User: The target is a type II toxin-antitoxin system RelE/ParE family toxin from Morganellaceae.

Target sequence: MFELSVIKAAEKEIMKLPAGLKAEMLTGLETLRKYGAFLKEPVVRDLHRDGLKELRIRSHEGCARGVFFFYWGNHIIIVHVFQKKTQKTPKQVLELAHERMKEMIRRLK

Starting antibody Fv, numbered sequentially along each chain: VH: QVQLVQSGAEVKKPGASVKVSCKAFGYTEVSQNLHWVRQAPGQGLEWVGWIHPFLGSTNYAQKFQGRVTMTRDTSISTAYMELSRLRSDDTAVYYCARPNRPYPSLAIWGQGTMVTVSS VL: DIQMTQSPSSVSASVGDRVTIACRASESISSYLNWYQQRPGKAPQLLIYAASRLQSGVPSRFSGSGSGTDFTLTINSLQPEDFATYYCQQGYNLRYTFGGGTKLEIK

A model of the two together, with the target as the first chain:
């Protein structure tokens, strides 16, 4: 069991998702809260960047991702949510999520 | 700083229900579980449960399963705890509380709401 | 649920004394142990989180130690404002539990 935290920027990104993807994202976050580190491929993928991982979500409206990291062992922090589209590169998404992770850790120390 | 402001004291009869509110003021960087903790007169602290204010998910102490319902209204940054089928031993101060950082501790507390259940 | 046992249930001490309060968990909680102070008629206040980390604004005369199942809160050089009730609380899982409290009274 894990405590789940969502940064405000990620909340806004979730609320902008199409309704089906939003519903599946919220369900996926609850699953992540319950099972945490026991979730593996294909549901959770390691991004191989300072502990960042992604939660993978699908609906009839397409695909979405929730980028998160573990903090304090039993805490999950959601830092970025996006709908997978062709215009935004994976590198730019990873850098944004990583910047948010570092800022969150700095602000909450 | 976030402040939690709770609704005023309530006097109820056995068998009634009570709904206590907890409004958050100020900016938080993260959405985290909002906990409810009660304290009967002269007694220790007792965890009632939590609600996640963004997700709406809940977790209740076994003692309160079936009698407690926690809800929230995100549009006014307010959470609620409703306790039904009240008994005299439900007389207590009810607190809402939350973390101030992504750590399972209760750094921010409301002022408390006294609920008195008497015939 | 994880049971938290505090001892002693009460202690009498004088201003300037050193006081130690113990808290034991029924199973390992790693370092997910918090300490709270509650003055009469007031809400609890977080003193220490993660077993040993001082909450912002808490005087350095407060310290915490321990891991696993056995934890202590130490107050060095008691001040008049320290006479209150102290609670430990585990945050290891989603279902928080508190110790029974330790009332610190003026001798």
């Amino acid at each position: 069991m894990f405590e789940l935290s969502v940064i405000k920027a990620a909340e806004k990104e979730i609320m902008k998702l199409p309704a089906g993807l939003k519903a599946e994202m919220l369900t996926g976050l609850e699953t992540l809260r319950k099972y945490g580190a026991f979730l593996k491929e294909p549901v959770v993928r390691d991004l191989h960047r300072d502990g960042l991982k992604e939660l993978r979500i699908r609906s009839h409206e397409g695909c979405a991702r929730g980028v998160f990291f573990f903090y304090w062992g039993n805490h999950i922090i959601i830092v970025h949510v996006f709908q997978k589209k062709t215009q935004k590169t994976p590198k730019q998404v990873l850098e944004l999520a990583h910047e948010r992770m570092k800022e969150m850790i700095r602000r909450l120390k | 700083q976030v402040q939690l402001v709770q609704s005023g004291a309530e006097v109820k009869k056995p068998g009634a229900s009570v709904k206590v509110s907890c409004k958050a003021f100020g900016y938080t960087e993260v959405s985290q579980n909002l906990h409810w903790v009660r304290q009967a007169p002269g007694q220790g602290l007792e965890w009632v449960g939590w609600i996640h204010p963004f997700l709406g998910s809940t977790n209740y102490a076994q003692k309160f399963q079936g009698r407690v319902t926690m809800t929230r209204d995100t549009s006014i940054s307010t959470a609620y705890m409703e306790l039904s089928r009240l008994r005299s031993d439900d007389t207590a101060v009810y607190y809402c509380a939350r973390p101030n950082r992504p750590y399972p501790s209760l750094a921010i507390w409301g002022q408390g709401t006294m609920v008195t259940v008497s015939s | 649920d994880i049971q938290m046992t505090q001892s002693p249930s009460s202690v009498s001490a004088s201003v300037g004394d050193r006081v130690t309060i113990a808290c034991r968990a029924s199973e390992s909680i790693s370092s997910y142990l918090n300490w709270y102070q509650q003055r009469p008629g007031k809400a609890p206040q977080l003193l220490i989180y993660a077993a040993s980390r001082l909450q912002s604004g808490v005087p350095s005369r407060f310290s915490g130690s321990g891991s696993g199942t056995d934890f202590t809160l130490t107050i060095n050089s008691l001040q008049p404002e320290d006479f209150a009730t102290y609670y430990c609380q585990q945050g290891y899982n989603l279902r928080y539990t508190f110790g029974g409290g330790t009332k610190l009274e003026i001798k």

Reply: All structures and binding outcomes here come from predictions, and none from measurement.

User: What happens with heavy-chain N33→V and F54→Y as the first step?

Reply: The variant is expected to be a far weaker binder, so the starting design remains the baseline. There, heavy-chain N33 grazes target E3, while F54 rests against a largely hydrophobic helical patch of target E11, I14, M15 and L26. The variant cannot be placed reliably on the target, so its contacts offer no explanation.

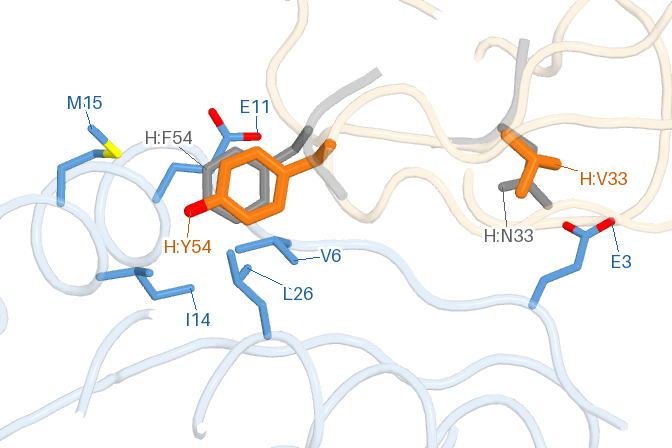
Heavy-chain N33→V and F54→Y near target E3, E11, I14, M15 and L26, with old side chains gray, new ones orange and target residues blue. The close-ups each come from a single predicted structure, whose polar contacts are dashed; the description keeps to bonds found in a majority of the models.

User: What about heavy-chain F54→W alone?

Reply: A far weaker binder is expected, and the baseline stays. Tryptophan meets the same target residues as phenylalanine, but light-chain Y49 loses contact with target W72, and light-chain Y96 loses its hydrogen bond to target E3. Accommodating the larger ring may shift the whole antibody.

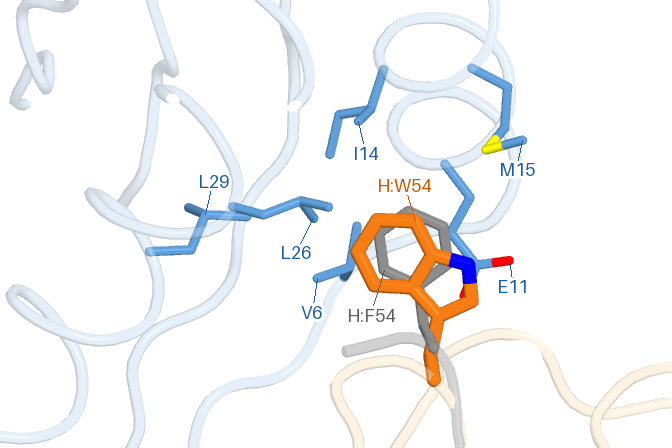
Heavy-chain F54→W beside target E11, I14, M15 and L26.

User: And heavy-chain F54→Y with R101→S?

Reply: This pair is also expected to bind far more weakly and is dropped. Tyrosine keeps target E11, I14 and L26 but loses M15, and serine only brushes target L108, where arginine's long chain had rested. Tyrosine's added hydroxyl may fit the patch poorly, though either mutation could be responsible.

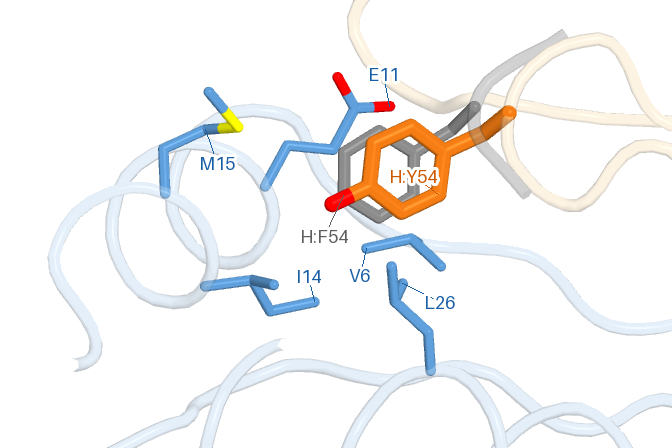
Heavy-chain F54→Y beside target E11, I14, M15 and L26.

User: How do heavy-chain R101→N and P104→R fare?

Reply: Predicted binding is about the same, so neither is kept. Asparagine gives up most of the contact with target L108. Where proline skims target E3 and H75, arginine forms a salt bridge with E3 and hydrogen bonds to the backbone of G73 and N74. Other contacts with target I77 and W72 disappear, so gains and losses may cancel.

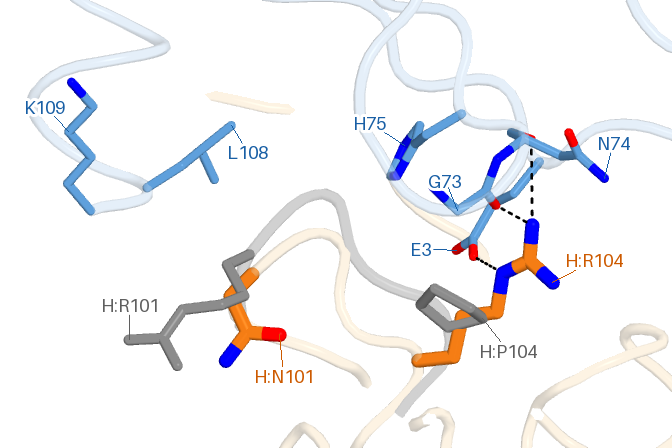
Heavy-chain R101→N and P104→R with target E3, G73, N74, H75 and L108.

User: What do heavy-chain S31→N and P104→K do?

Reply: They are expected to make a weaker binder, leaving the baseline in place. Asparagine preserves serine's backbone pairing with target V6 and its hydrogen bond to E11. Lysine, like proline, only grazes target E3 and forms no salt bridge. Contacts with target I77 and W72 are lost again, this time apparently without compensation.

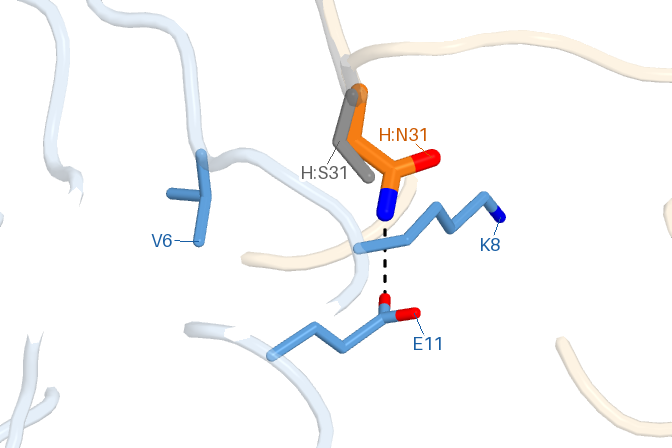
Heavy-chain S31→N near target V6, K8 and E11.

User: What about heavy-chain E29→L with light-chain Y32→R?

Reply: Expected binding is essentially unchanged, and the baseline holds. Leucine loses glutamate's salt bridge to target R107 but still lies against it and keeps the backbone hydrogen bond with K8. Arginine retains tyrosine's bond to the target W72 backbone, while trading packing against W72 and N74 for a hydrogen bond to N74. The salt bridge may be dispensable, unless the light-chain mutation offsets its loss.

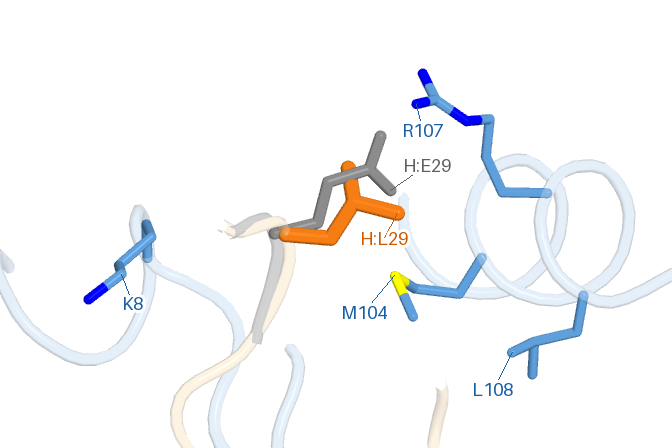
Heavy-chain E29→L near target K8, M104 and R107.

User: And heavy-chain F54→R with light-chain L94→Y?

Reply: The prediction is a far weaker binder, so both are discarded. In the baseline, heavy-chain F54 covers the helical patch and light-chain L94 lies against target M1, F2 and E3. No dependable arrangement emerges for the variant. A long, charged arginine plausibly suits that patch badly, but this step does not isolate it.

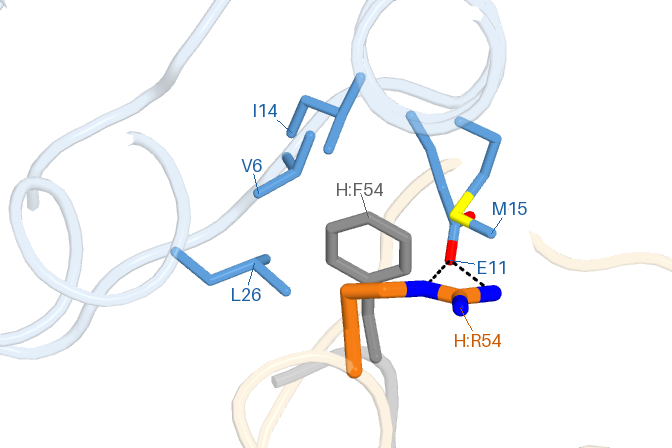
Heavy-chain F54→R beside target E11, I14, M15 and L26.

User: What does heavy-chain H52→V do alone?

Reply: It is expected to weaken binding and is not kept. Histidine hydrogen-bonds to the backbone of target L4, which valine's side chain cannot do, and valine merely brushes target R33. Heavy-chain F54 also loses target M15, and light-chain Y49 loses target W72, suggesting that the histidine helps seat the antibody.

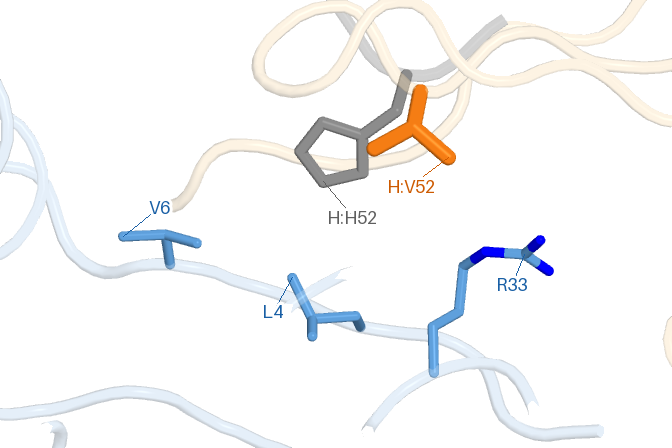
Heavy-chain H52→V near target L4, V6 and R33.

User: How about heavy-chain L55→V and Y103→I?

Reply: This variant is expected to be a stronger binder and becomes the baseline. Valine keeps leucine's light contacts with target L4, L26 and L29 and also grazes E30. Isoleucine sits against target W72, as tyrosine did. Nearby, light-chain Y32 exchanges its hydrogen bond to the W72 backbone for packing against target G73. The smaller, branched side chains may let the surfaces settle better, but neither can be credited alone.

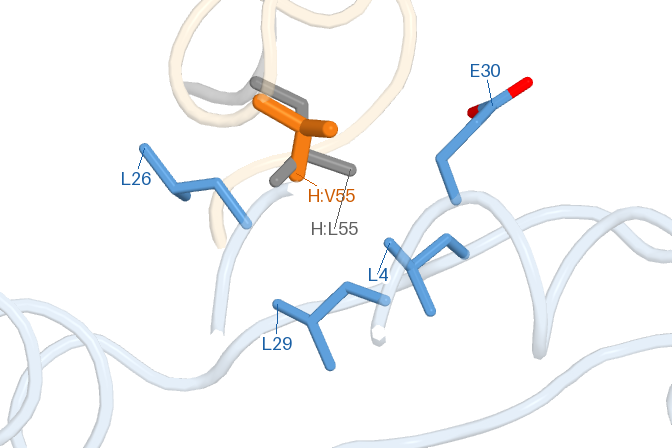
Heavy-chain L55→V near target L4, L26, L29 and E30.

User: What if heavy-chain V55→L restores the leucine, alongside P104→R?

Reply: A weaker binder is expected, so the baseline keeps valine and proline. Leucine now presses against target L29. Arginine replaces proline's packing against target G73 with the E3 salt bridge and hydrogen bonds to the G73 and N74 backbone. However, heavy-chain P102 loses target S5, and light-chain Y92 loses its backbone hydrogen bond to target N74. The new polar contacts may not repay the disturbance around them.

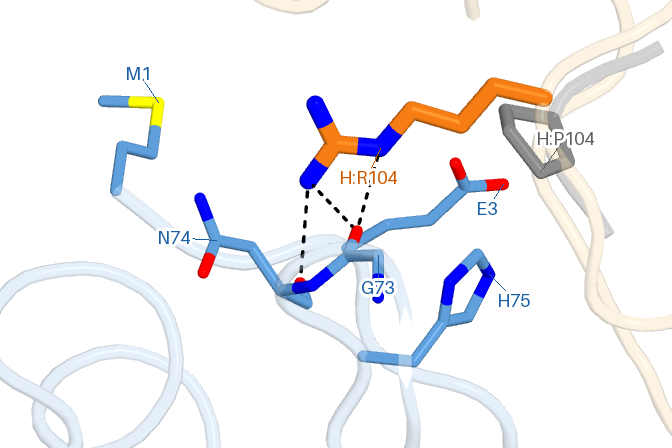
Heavy-chain P104→R among target E3, G73, N74 and H75.

User: How does heavy-chain F54→W behave on this baseline?

Reply: Once again it is expected to be a far weaker binder and is dropped. Tryptophan contacts target E11, I14 and M15 but loses L26, and the bond between light-chain Y96 and target E3 breaks again. The repeat supports the idea that this position has little room for extra bulk.

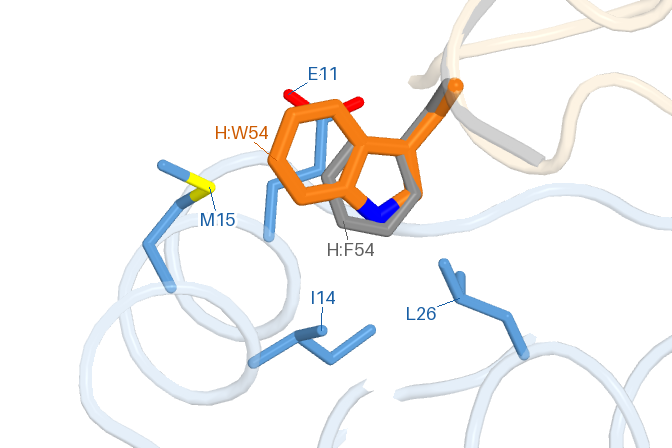
Heavy-chain F54→W with target E11, I14, M15 and L26.

User: And heavy-chain F54→T with light-chain S31→D?

Reply: Together they are expected to give a stronger binder, and both join the baseline. Threonine gives up phenylalanine's packing against target I14, M15 and L26, but stays against E11 and hydrogen-bonds to it, while heavy-chain S31 loses its own bond there. Heavy-chain Q32 gains packing and a hydrogen bond with target S5. On the light chain, aspartate rests against target W72, where serine had no lasting contact. A small polar residue at heavy-chain 54 may ease the fit, although the gain could come from either mutation.

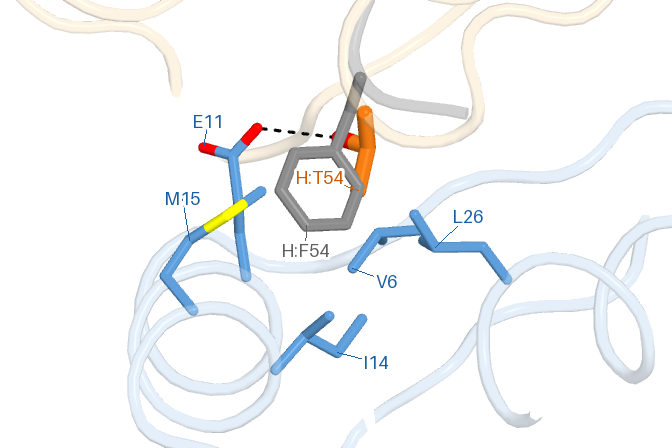
Heavy-chain F54→T beside target E11, I14, M15 and L26.

User: What follows from the reversions heavy-chain I103→Y and light-chain D31→S?

Reply: Binding is predicted to weaken, so the baseline stands. Tyrosine still contacts target W72, but serine lets go of it. Light-chain Y32 regains its bond to the W72 backbone and light-chain R53 packs there, yet heavy-chain P104 loses target W72 and G73, and heavy-chain R101 loses target L108. Isoleucine and aspartate, as a pair, seem to fit this target loop better.

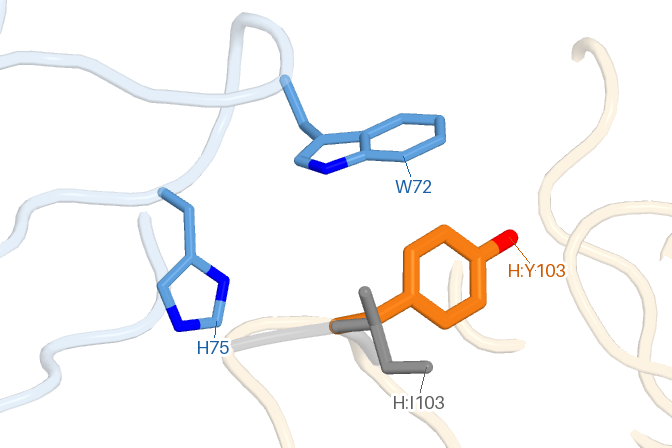
Heavy-chain I103→Y near target W72 and H75.

User: What about heavy-chain N33→R with light-chain Y92→V?

Reply: That design is expected to be a far weaker binder and is set aside. In the baseline, heavy-chain N33 hydrogen-bonds to target E3, and light-chain Y92 lightly touches target N74. The variant has no trustworthy placement to compare. Arginine might be too long here despite its complementary charge, but the cause is unresolved.

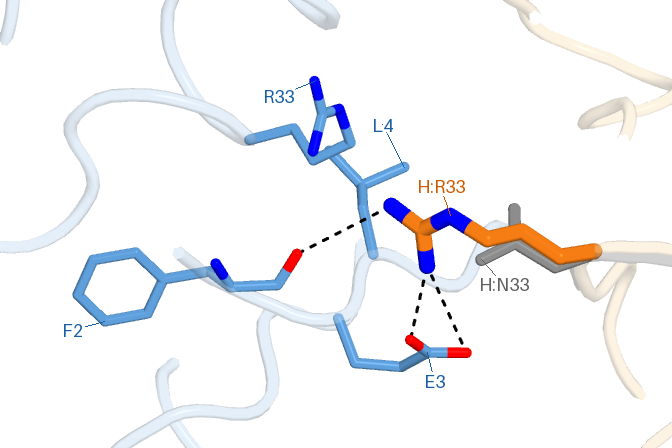
Heavy-chain N33→R near target F2, E3, L4 and R33.

User: And light-chain L94→G alone?

Reply: A stronger binder is expected, making this the new baseline. Leucine lies against target M1, F2 and E3, whereas glycine only skims E3. The gain belongs to this mutation, though reduced contact does not explain it. Glycine may relieve crowding at the target's N-terminus or let the antibody loop relax.

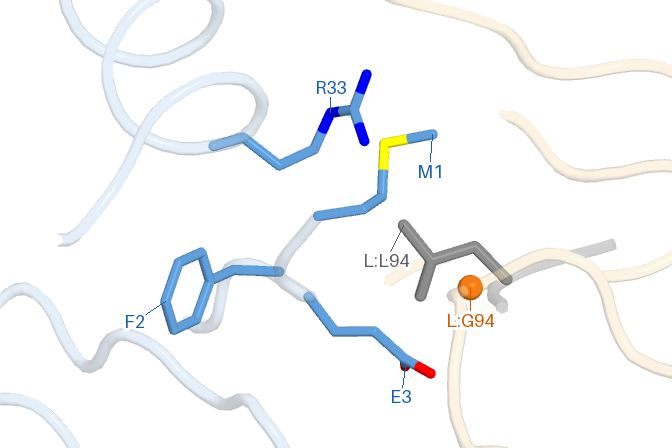
Light-chain L94→G near target M1, F2 and E3.

User: Which design is best overall?

Reply: It carries heavy-chain F54→T, L55→V and Y103→I with light-chain S31→D and L94→G. It is expected to be a far stronger binder than the start, and its interface is predicted with confidence.

Final sequence: VH: QVQLVQSGAEVKKPGASVKVSCKAFGYTEVSQNLHWVRQAPGQGLEWVGWIHPTVGSTNYAQKFQGRVTMTRDTSISTAYMELSRLRSDDTAVYYCARPNRPIPSLAIWGQGTMVTVSS VL: DIQMTQSPSSVSASVGDRVTIACRASESISDYLNWYQQRPGKAPQLLIYAASRLQSGVPSRFSGSGSGTDFTLTINSLQPEDFATYYCQQGYNGRYTFGGGTKLEIK

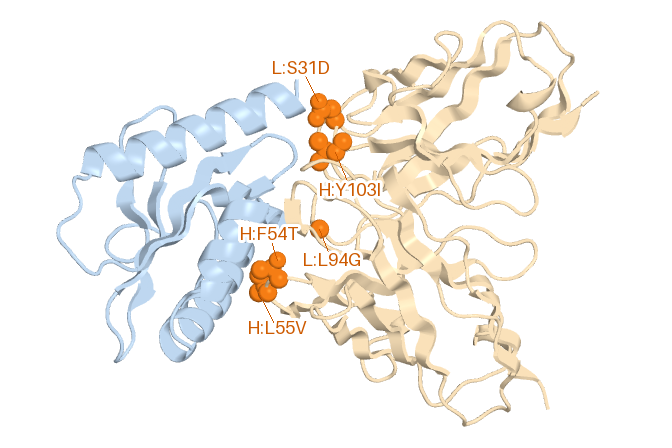
The whole final complex, with the target pale blue, the binder pale orange and side chains that differ from the start as orange spheres.

User: What does this target want from a binder?

Reply: The predictions favor hydrogen bonds along the target's N-terminal strand. Heavy-chain H52 bonds to the backbone of target L4, heavy-chain Q32 to target S5, and light-chain Y96 to target E3, while heavy-chain S31 and E29 pair backbones with target V6 and K8.

They also favor surrounding the target's W72 loop with nonpolar heavy-chain I103 and P104 plus light-chain D31 and Y32, with heavy-chain P102 against target H75, I77 and L108. Small side chains are preferred at several positions: glycine at light-chain 94 and, on evidence from paired mutations, polar threonine at heavy-chain 54 and hydrophobic valine at 55.

The predictions argue against tryptophan at heavy-chain 54 and valine at 52. Less certainly, because other mutations accompany them, they disfavor tyrosine or arginine at heavy-chain 54 and replacing heavy-chain N33. No variant with a positive charge at heavy-chain 104 improves predicted binding, even with a new salt bridge. Overall, an uncrowded fit appears to matter more than added contacts.